# Minibinder substitutions against an archaeal DUF7352 domain-containing protein

Target sequence: MPQKIWKYPINTQDVNFVLEIPEGAKPLYFEVQRGVPTLWVLVNPKHKFEKRYFRIVGTGDIIEEDNLNYIGTIQLADGDLIFHLFECLRD

Starting binder: DKEIYKALKELNKIAIEKSKEKPNSKVFKELKKRLLKLAKKNKDAIEKSKELQFIFNMLKNKFEKLEKRAEQ

A model of the two together, with the target as the first chain:
């Protein structure tokens, strides 16, 4: 199966956000690229697009949800502000 | 630039400390007010920095959530 890695710069005003990505896509890495929080995703470009739901959580924040899968962590402000990315499971 | 990050660090630190104590929505409402004032003073710097935009958006959401939770 031919697969590719696509990049999704994250520019969101809400800690909860949606991406439309090919079915079966696998989030690989969450990192800051040239000042921009960015998600890299392993995709099959021929698959239909679906909505996937994500949540950003700061260190020390309360997580009330029980349907989150961890993806990665980024450090901003030279390590003083740390954010974690999760995917929200949907029925 | 460094003054903005110092202020953001301080606001986040206060939020973490106060979130471990008895809920008080007035604290988080004040943190949100201080964050918005900082954003107004530094509008040009924020417009030029995706990192700052992300941080401000995340902290605003955090303080709003903590405020609402404390009101329940």
């Amino acid at each position: 199966m031919p697969q590719k890695i696509w990049k999704y710069p994250i520019n969101t005003q809400d800690v909860n956000f949606v991406l439309e990505i090919p079915e079966g896509a696998k989030p690989l890495y969450f990192e800051v690229q040239r000042g921009v929080p960015t998600l890299w995703v392993l995709v099959n470009p021929k698959h239909k697009f679906e909505k996937r739901y994500f949540r950003i959580v700061g260190t020390g924040d309360i997580i009330e949800e029980d349907n989150l899968n961890y993806i990665g962590t980024i450090q901003l402000a030279d390590g003083d502000l740390i954010f974690h990315l999760f995917e929200c499971l949907r029925d | 630039d460094k003054e903005i990050y110092k202020a953001l660090k301080e606001l986040n630190k206060i939020a973490i400390e106060k979130s471990k104590e008895k809920p008080n929505s007035k604290v988080f409402k004040e943190l949100k007010k201080r964050l918005l004032k900082l954003a107004k003073k530094n509008k040009d710097a924020i417009e030029k920095s995706k990192e700052l935009q992300f941080i401000f958006n995340m902290l605003k959401n955090k303080f709003e959530k903590l405020e609402k939770r404390a009101e329940q």

All structures and effects on binding described here come from computation, not experiment.

1. The first mutant changes binder lysine 50 to alanine, glutamate 51 to aspartate, phenylalanine 54 to histidine and lysine 62 to glutamine. Predicted affinity worsens greatly against the incumbent, the best design so far and here the starting binder. No reliable bound structure emerges. In the incumbent, Phe54 on helix 3 rests against target Pro37, Ile56, Ile74, Leu76 and Phe83. Polar histidine probably suits this hydrophobic patch poorly, but the other substitutions also alter contacting residues.

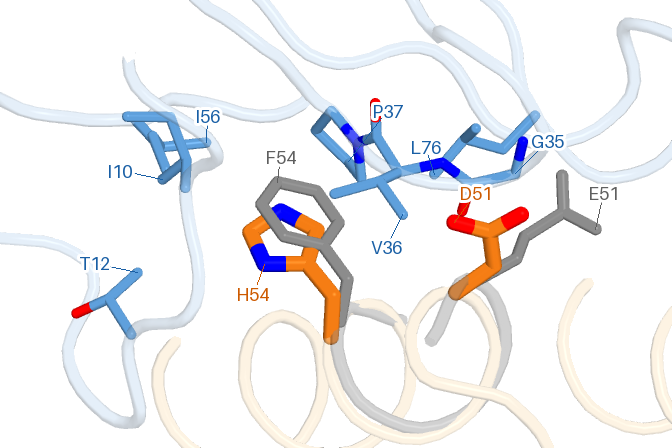
Phenylalanine 54 to histidine and glutamate 51 to aspartate, overlaid on the incumbent's pose near target Pro37 and Leu76, with old side chains gray, new ones orange and target residues blue. Each close-up shows one of several predicted models, with close polar atoms joined by dashes; the text follows the consensus of the predictions, so the two can differ.

2. Asparagine 61 to leucine is a predicted impairment. Leucine still touches target Asp14 and Val15 but cannot reproduce asparagine's hydrogen bonds to the backbone of target Gln13 and Val15. This loop probably needs a polar partner. Binder Glu51 also loses its bond to the target Ala77 backbone.

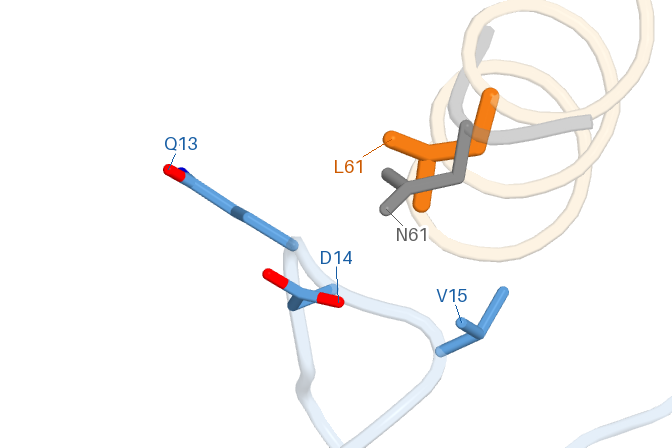
Asparagine 61 to leucine beside target Gln13, Asp14 and Val15.

3. For serine 19 to aspartate, phenylalanine 54 to tyrosine, isoleucine 55 to glutamine and asparagine 57 to lysine, the computed change in binding is a large decrease. The mutant cannot be placed on the target with confidence. Binder Ile55 normally covers target Leu76 and Leu81, so added polarity at both 54 and 55 plausibly disrupts the hydrophobic center.

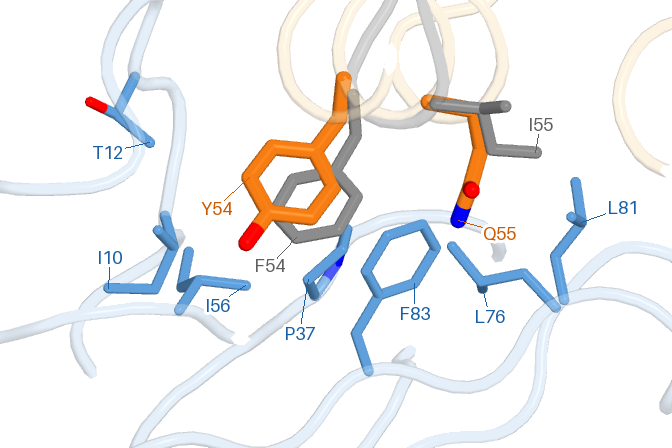
Phenylalanine 54 to tyrosine and isoleucine 55 to glutamine, overlaid on the incumbent's pose near target Pro37, Leu76 and Leu81.

4. With leucine 66 to tyrosine, predicted affinity is higher than the incumbent's. Leucine makes no lasting target contact, whereas tyrosine lies against target Ile62 and hydrogen bonds to its backbone. Binder Lys65 gains a bond to that backbone too. A long ring with a polar tip appears to extend helix 3's grip onto this loop. This mutant becomes the incumbent.

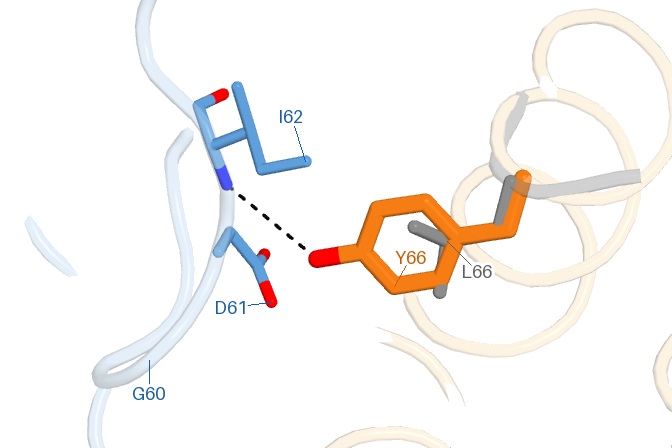
Leucine 66 to tyrosine beside target Gly60, Asp61 and Ile62.

5. Next come lysine 50 to tyrosine and asparagine 57 to leucine. Predicted affinity worsens sharply. Tyr50 keeps lysine's contact with target Val36. Leu57 touches target Thr12, Gln13 and Asp14 but forfeits asparagine's bond to the Thr12 backbone, and binder Glu51 loses its bond to target Ala77. Lost hydrogen bonding may outweigh the added packing, though neither substitution is isolated.

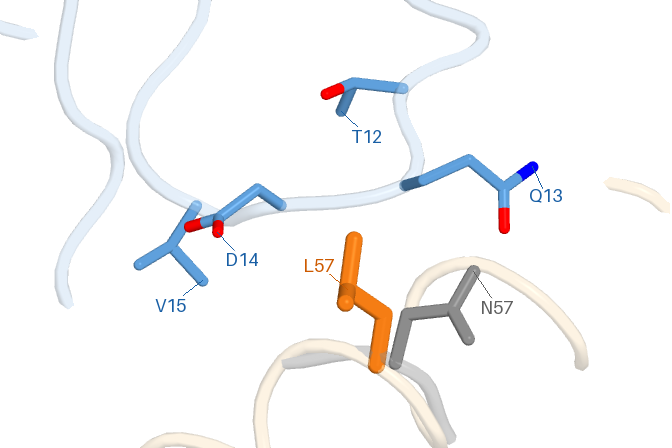
Asparagine 57 to leucine beside target Thr12, Gln13 and Asp14.

6. Lysine 9 to asparagine, asparagine 12 to isoleucine, glutamate 51 to valine and tyrosine 66 to asparagine together are expected to impair binding. On helix 1, Asn9 replaces a salt bridge to target Asp80 with a hydrogen bond, while Ile12 still touches target Leu81. Val51 lacks the bond to target Ala77, and Asn66 no longer reaches target Ile62. Any of these losses could contribute.

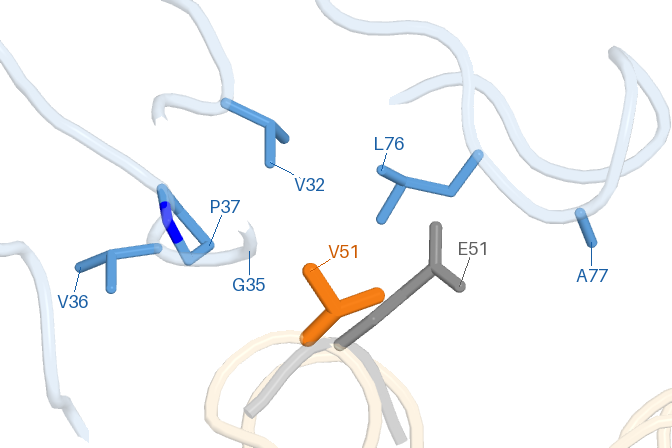
Glutamate 51 to valine near target Gly35, Leu76 and Ala77.

7. For tyrosine 5 to lysine, lysine 13 to aspartate, glutamate 30 to aspartate and glutamate 64 to aspartate, the computed change in binding is an increase. Only position 5 steadily touches the target, at Ala77 both before and after. Lysine may suit the neighboring acidic target Asp78, but binder Lys9 loses its salt bridge and Phe54 its contact with target Ile74, so the contacts do not explain the gain. All four substitutions carry forward.

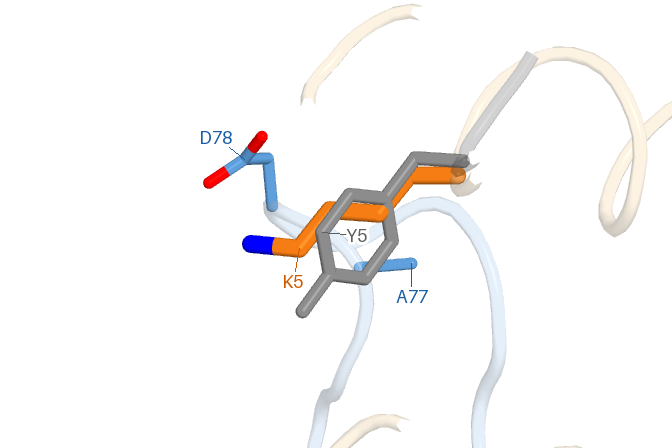
Tyrosine 5 to lysine beside target Ala77 and Asp78.

8. With glutamate 51 to methionine, predicted affinity is lower than the incumbent's. Methionine preserves the backbone-to-backbone hydrogen bond with target Gly35 and the contact with target Leu76, but loses the bond to the target Ala77 backbone. Tested alone, this substitution suggests that glutamate's carboxylate matters beyond the space it fills.

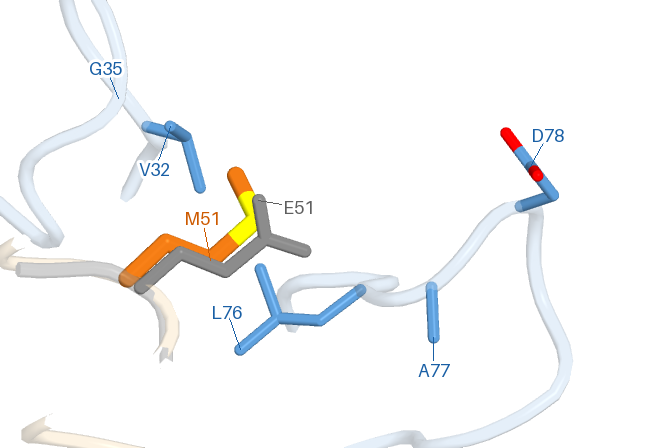
Glutamate 51 to methionine near target Gly35, Leu76 and Ala77.

9. This mutant changes leucine 8 to phenylalanine and asparagine 57 to tyrosine. Predicted affinity improves. Phe8 only grazes target Leu81, as leucine does. Tyr57 gives up the bond to the target Thr12 backbone but hydrogen bonds to target Gln13 while lying against it. Combining a broad ring with a polar group may suit this loop, although the credit cannot be divided. Both substitutions join the incumbent.

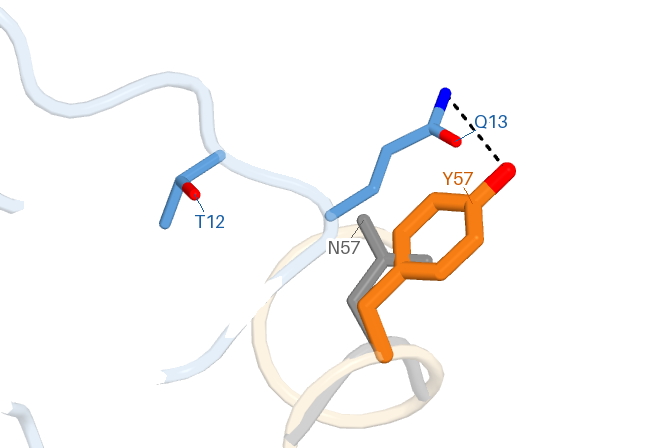
Asparagine 57 to tyrosine beside target Thr12 and Gln13.

10. Glutamate 10 to aspartate with asparagine 24 to serine is a predicted wash. Neither position, in helix 1 and a binder loop respectively, has a lasting target contact before or after. The incumbent stays.

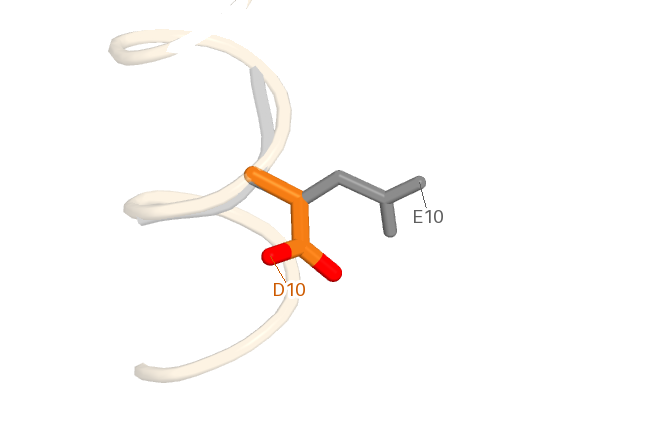
Glutamate 10 to aspartate, with no target residue near enough to draw.

11. For lysine 5 to leucine, isoleucine 16 to valine, lysine 50 to glutamate and methionine 58 to valine, computed binding shows a large decrease. Leu5 loses a salt bridge that Lys5 makes with target Asp78 in the current incumbent, and Val16 loses a faint contact with target Thr59. Glu50 still touches target Val36, and Val58 still meets target Val15, Ile56 and Phe83. Looser packing by the shorter Val58 and less positive charge facing an acidic target are both plausible causes.

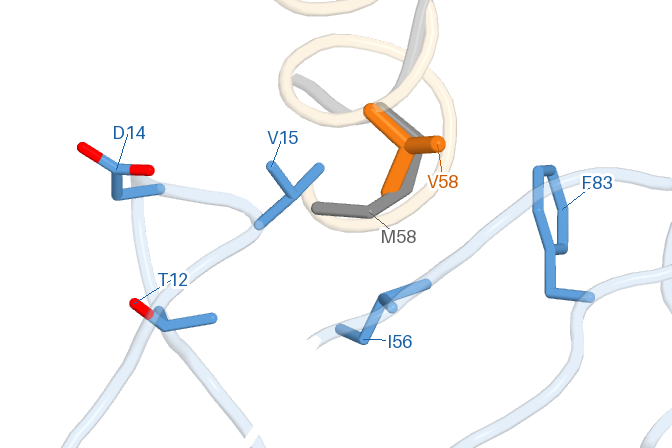
Methionine 58 to valine near target Val15, Ile56 and Phe83.

12. With asparagine 24 to serine alone, predicted affinity is similar to the incumbent's. This loop position again stays clear of the target. Binder Tyr66 loses its bond to target Ile62 without evident cost, so that bond alone may not explain tyrosine's benefit. The substitution is not kept.

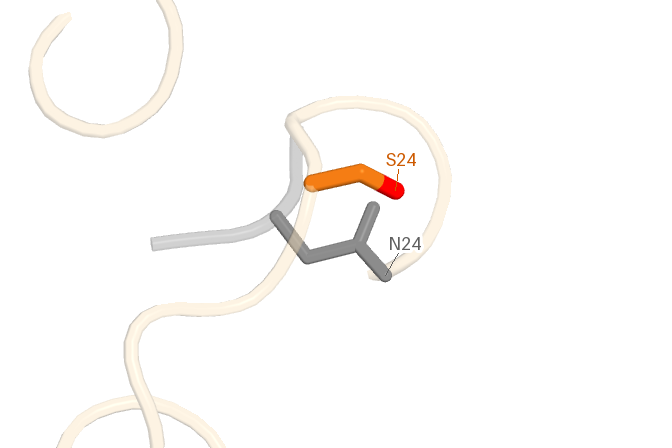
Asparagine 24 to serine, with no target residue near enough to draw.

13. Next are lysine 50 to arginine, phenylalanine 54 to serine, asparagine 61 to lysine and lysine 62 to arginine. Predicted affinity worsens greatly. Ser54 bonds to the target Gly35 backbone but abandons the hydrophobic patch, and binder Glu51 loses its hold on target Gly35's backbone and Leu76. Lys61 retains a bond to target Gln13, and both arginines add contacts, with Arg62 preserving the salt bridge to target Asp61. These apparently cannot offset the missing ring.

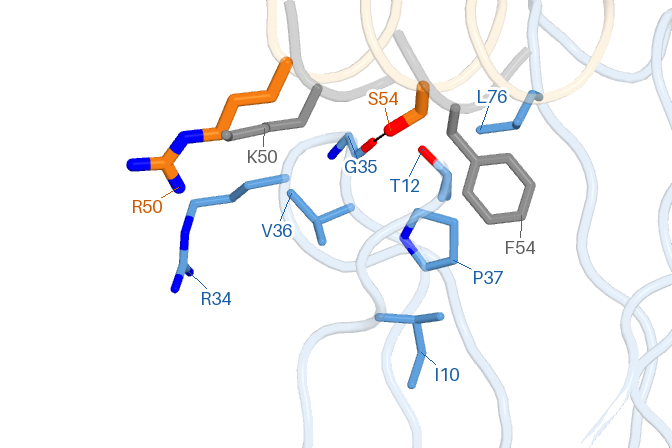
Phenylalanine 54 to serine and lysine 50 to arginine near target Gly35, Val36, Pro37 and Leu76.

14. Lysine 9 to asparagine, isoleucine 16 to leucine, phenylalanine 54 to tyrosine and tyrosine 57 to alanine amount to a large predicted impairment. Asn9 still touches target Asp80, and Leu16 meets target Gly60. Tyr54 keeps target Pro37 and Leu76 but loses Ile56 and Phe83, perhaps because its hydroxyl fits poorly there. Ala57 cannot form tyrosine's bond to target Gln13, which may also contribute.

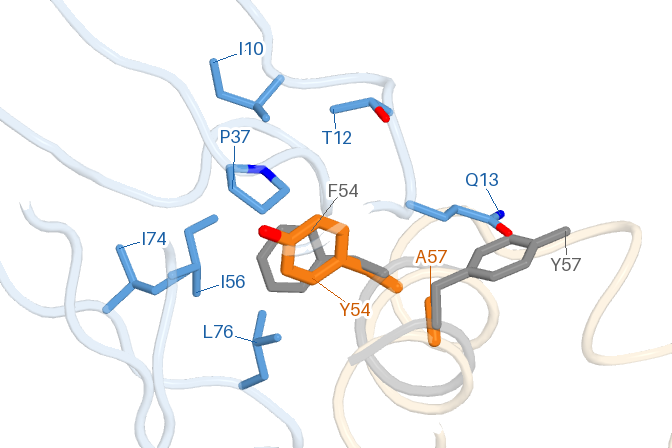
Phenylalanine 54 to tyrosine and tyrosine 57 to alanine near target Gln13, Pro37, Ile56 and Leu76.

15. For serine 19 to alanine, glutamate 51 to leucine, tyrosine 57 to arginine and tyrosine 66 to tryptophan, the computed change in binding is a steep decrease. Ala19 stays off the interface. Leu51 gains target Val32 and Pro37 but loses the Ala77 bond, Arg57 bonds to target Asn11 instead of Gln13, and Trp66 leaves target Ile62 for Asp61. The new contacts seem to be poor replacements for the old.

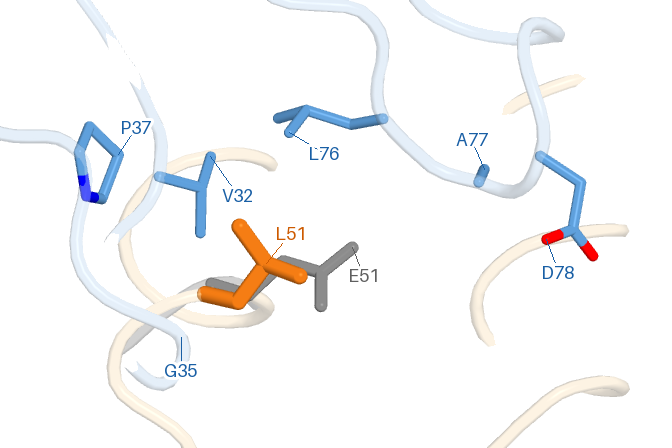
Glutamate 51 to leucine near target Val32, Pro37, Leu76 and Ala77.

16. With glutamate 51 to methionine and methionine 58 to tryptophan, predicted affinity is lower than the incumbent's. Met51 now lacks the bonds to both target Gly35 and Ala77. Trp58 leaves target Ile56, reaches Gly58 and Leu81, and bonds to Asp61. Since Met51 is already unfavorable alone, tryptophan's own effect is uncertain.

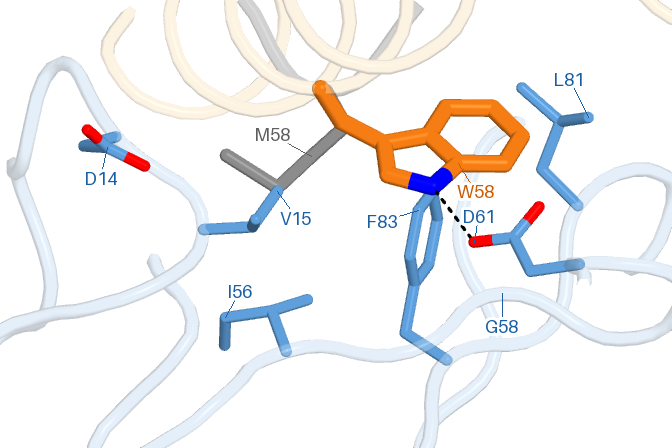
Methionine 58 to tryptophan near target Val15, Ile56, Asp61, Leu81 and Phe83.

The best design overall is mutant 9, which includes the substitutions of mutants 4 and 7. It has a confidently modelled interface and is predicted to bind far better than the starting binder.

Final binder: DKEIKKAFKELNDIAIEKSKEKPNSKVFKDLKKRLLKLAKKNKDAIEKSKELQFIFYMLKNKFDKYEKRAEQ

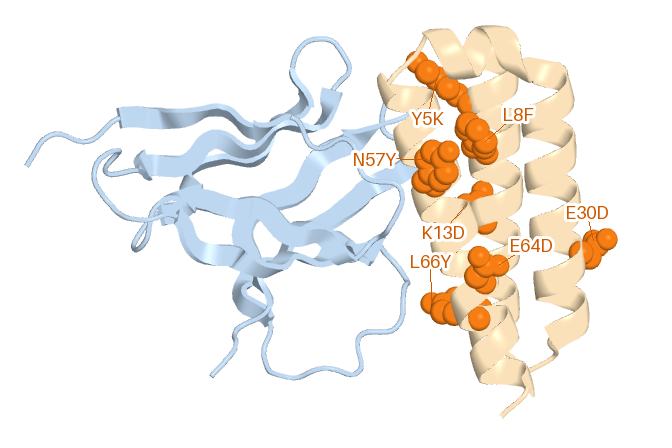
The final complex, with the target pale blue, the binder pale orange and side chains that differ from the start as orange spheres.

The predictions favor a hydrophobic center on binder helix 3, with Phe54, Ile55 and Met58 covering target Pro37, Ile56, Leu76, Leu81 and Phe83. Around it, they favor side chains that hydrogen bond to target loops: Glu51 to Ala77, Asn61 and Tyr57 to Gln13, and Tyr66, which also supplies packing, to Ile62. Binder Lys5, Lys62 and Arg69 complement target Asp78, Asp61 and Glu64, though none is tested alone.

The clearest things to avoid are purely hydrophobic replacements at binder positions 51 and 61, each unfavorable by itself. Polar replacements at 54 also look costly: every mutant carrying one has far weaker predicted binding, although always alongside other substitutions.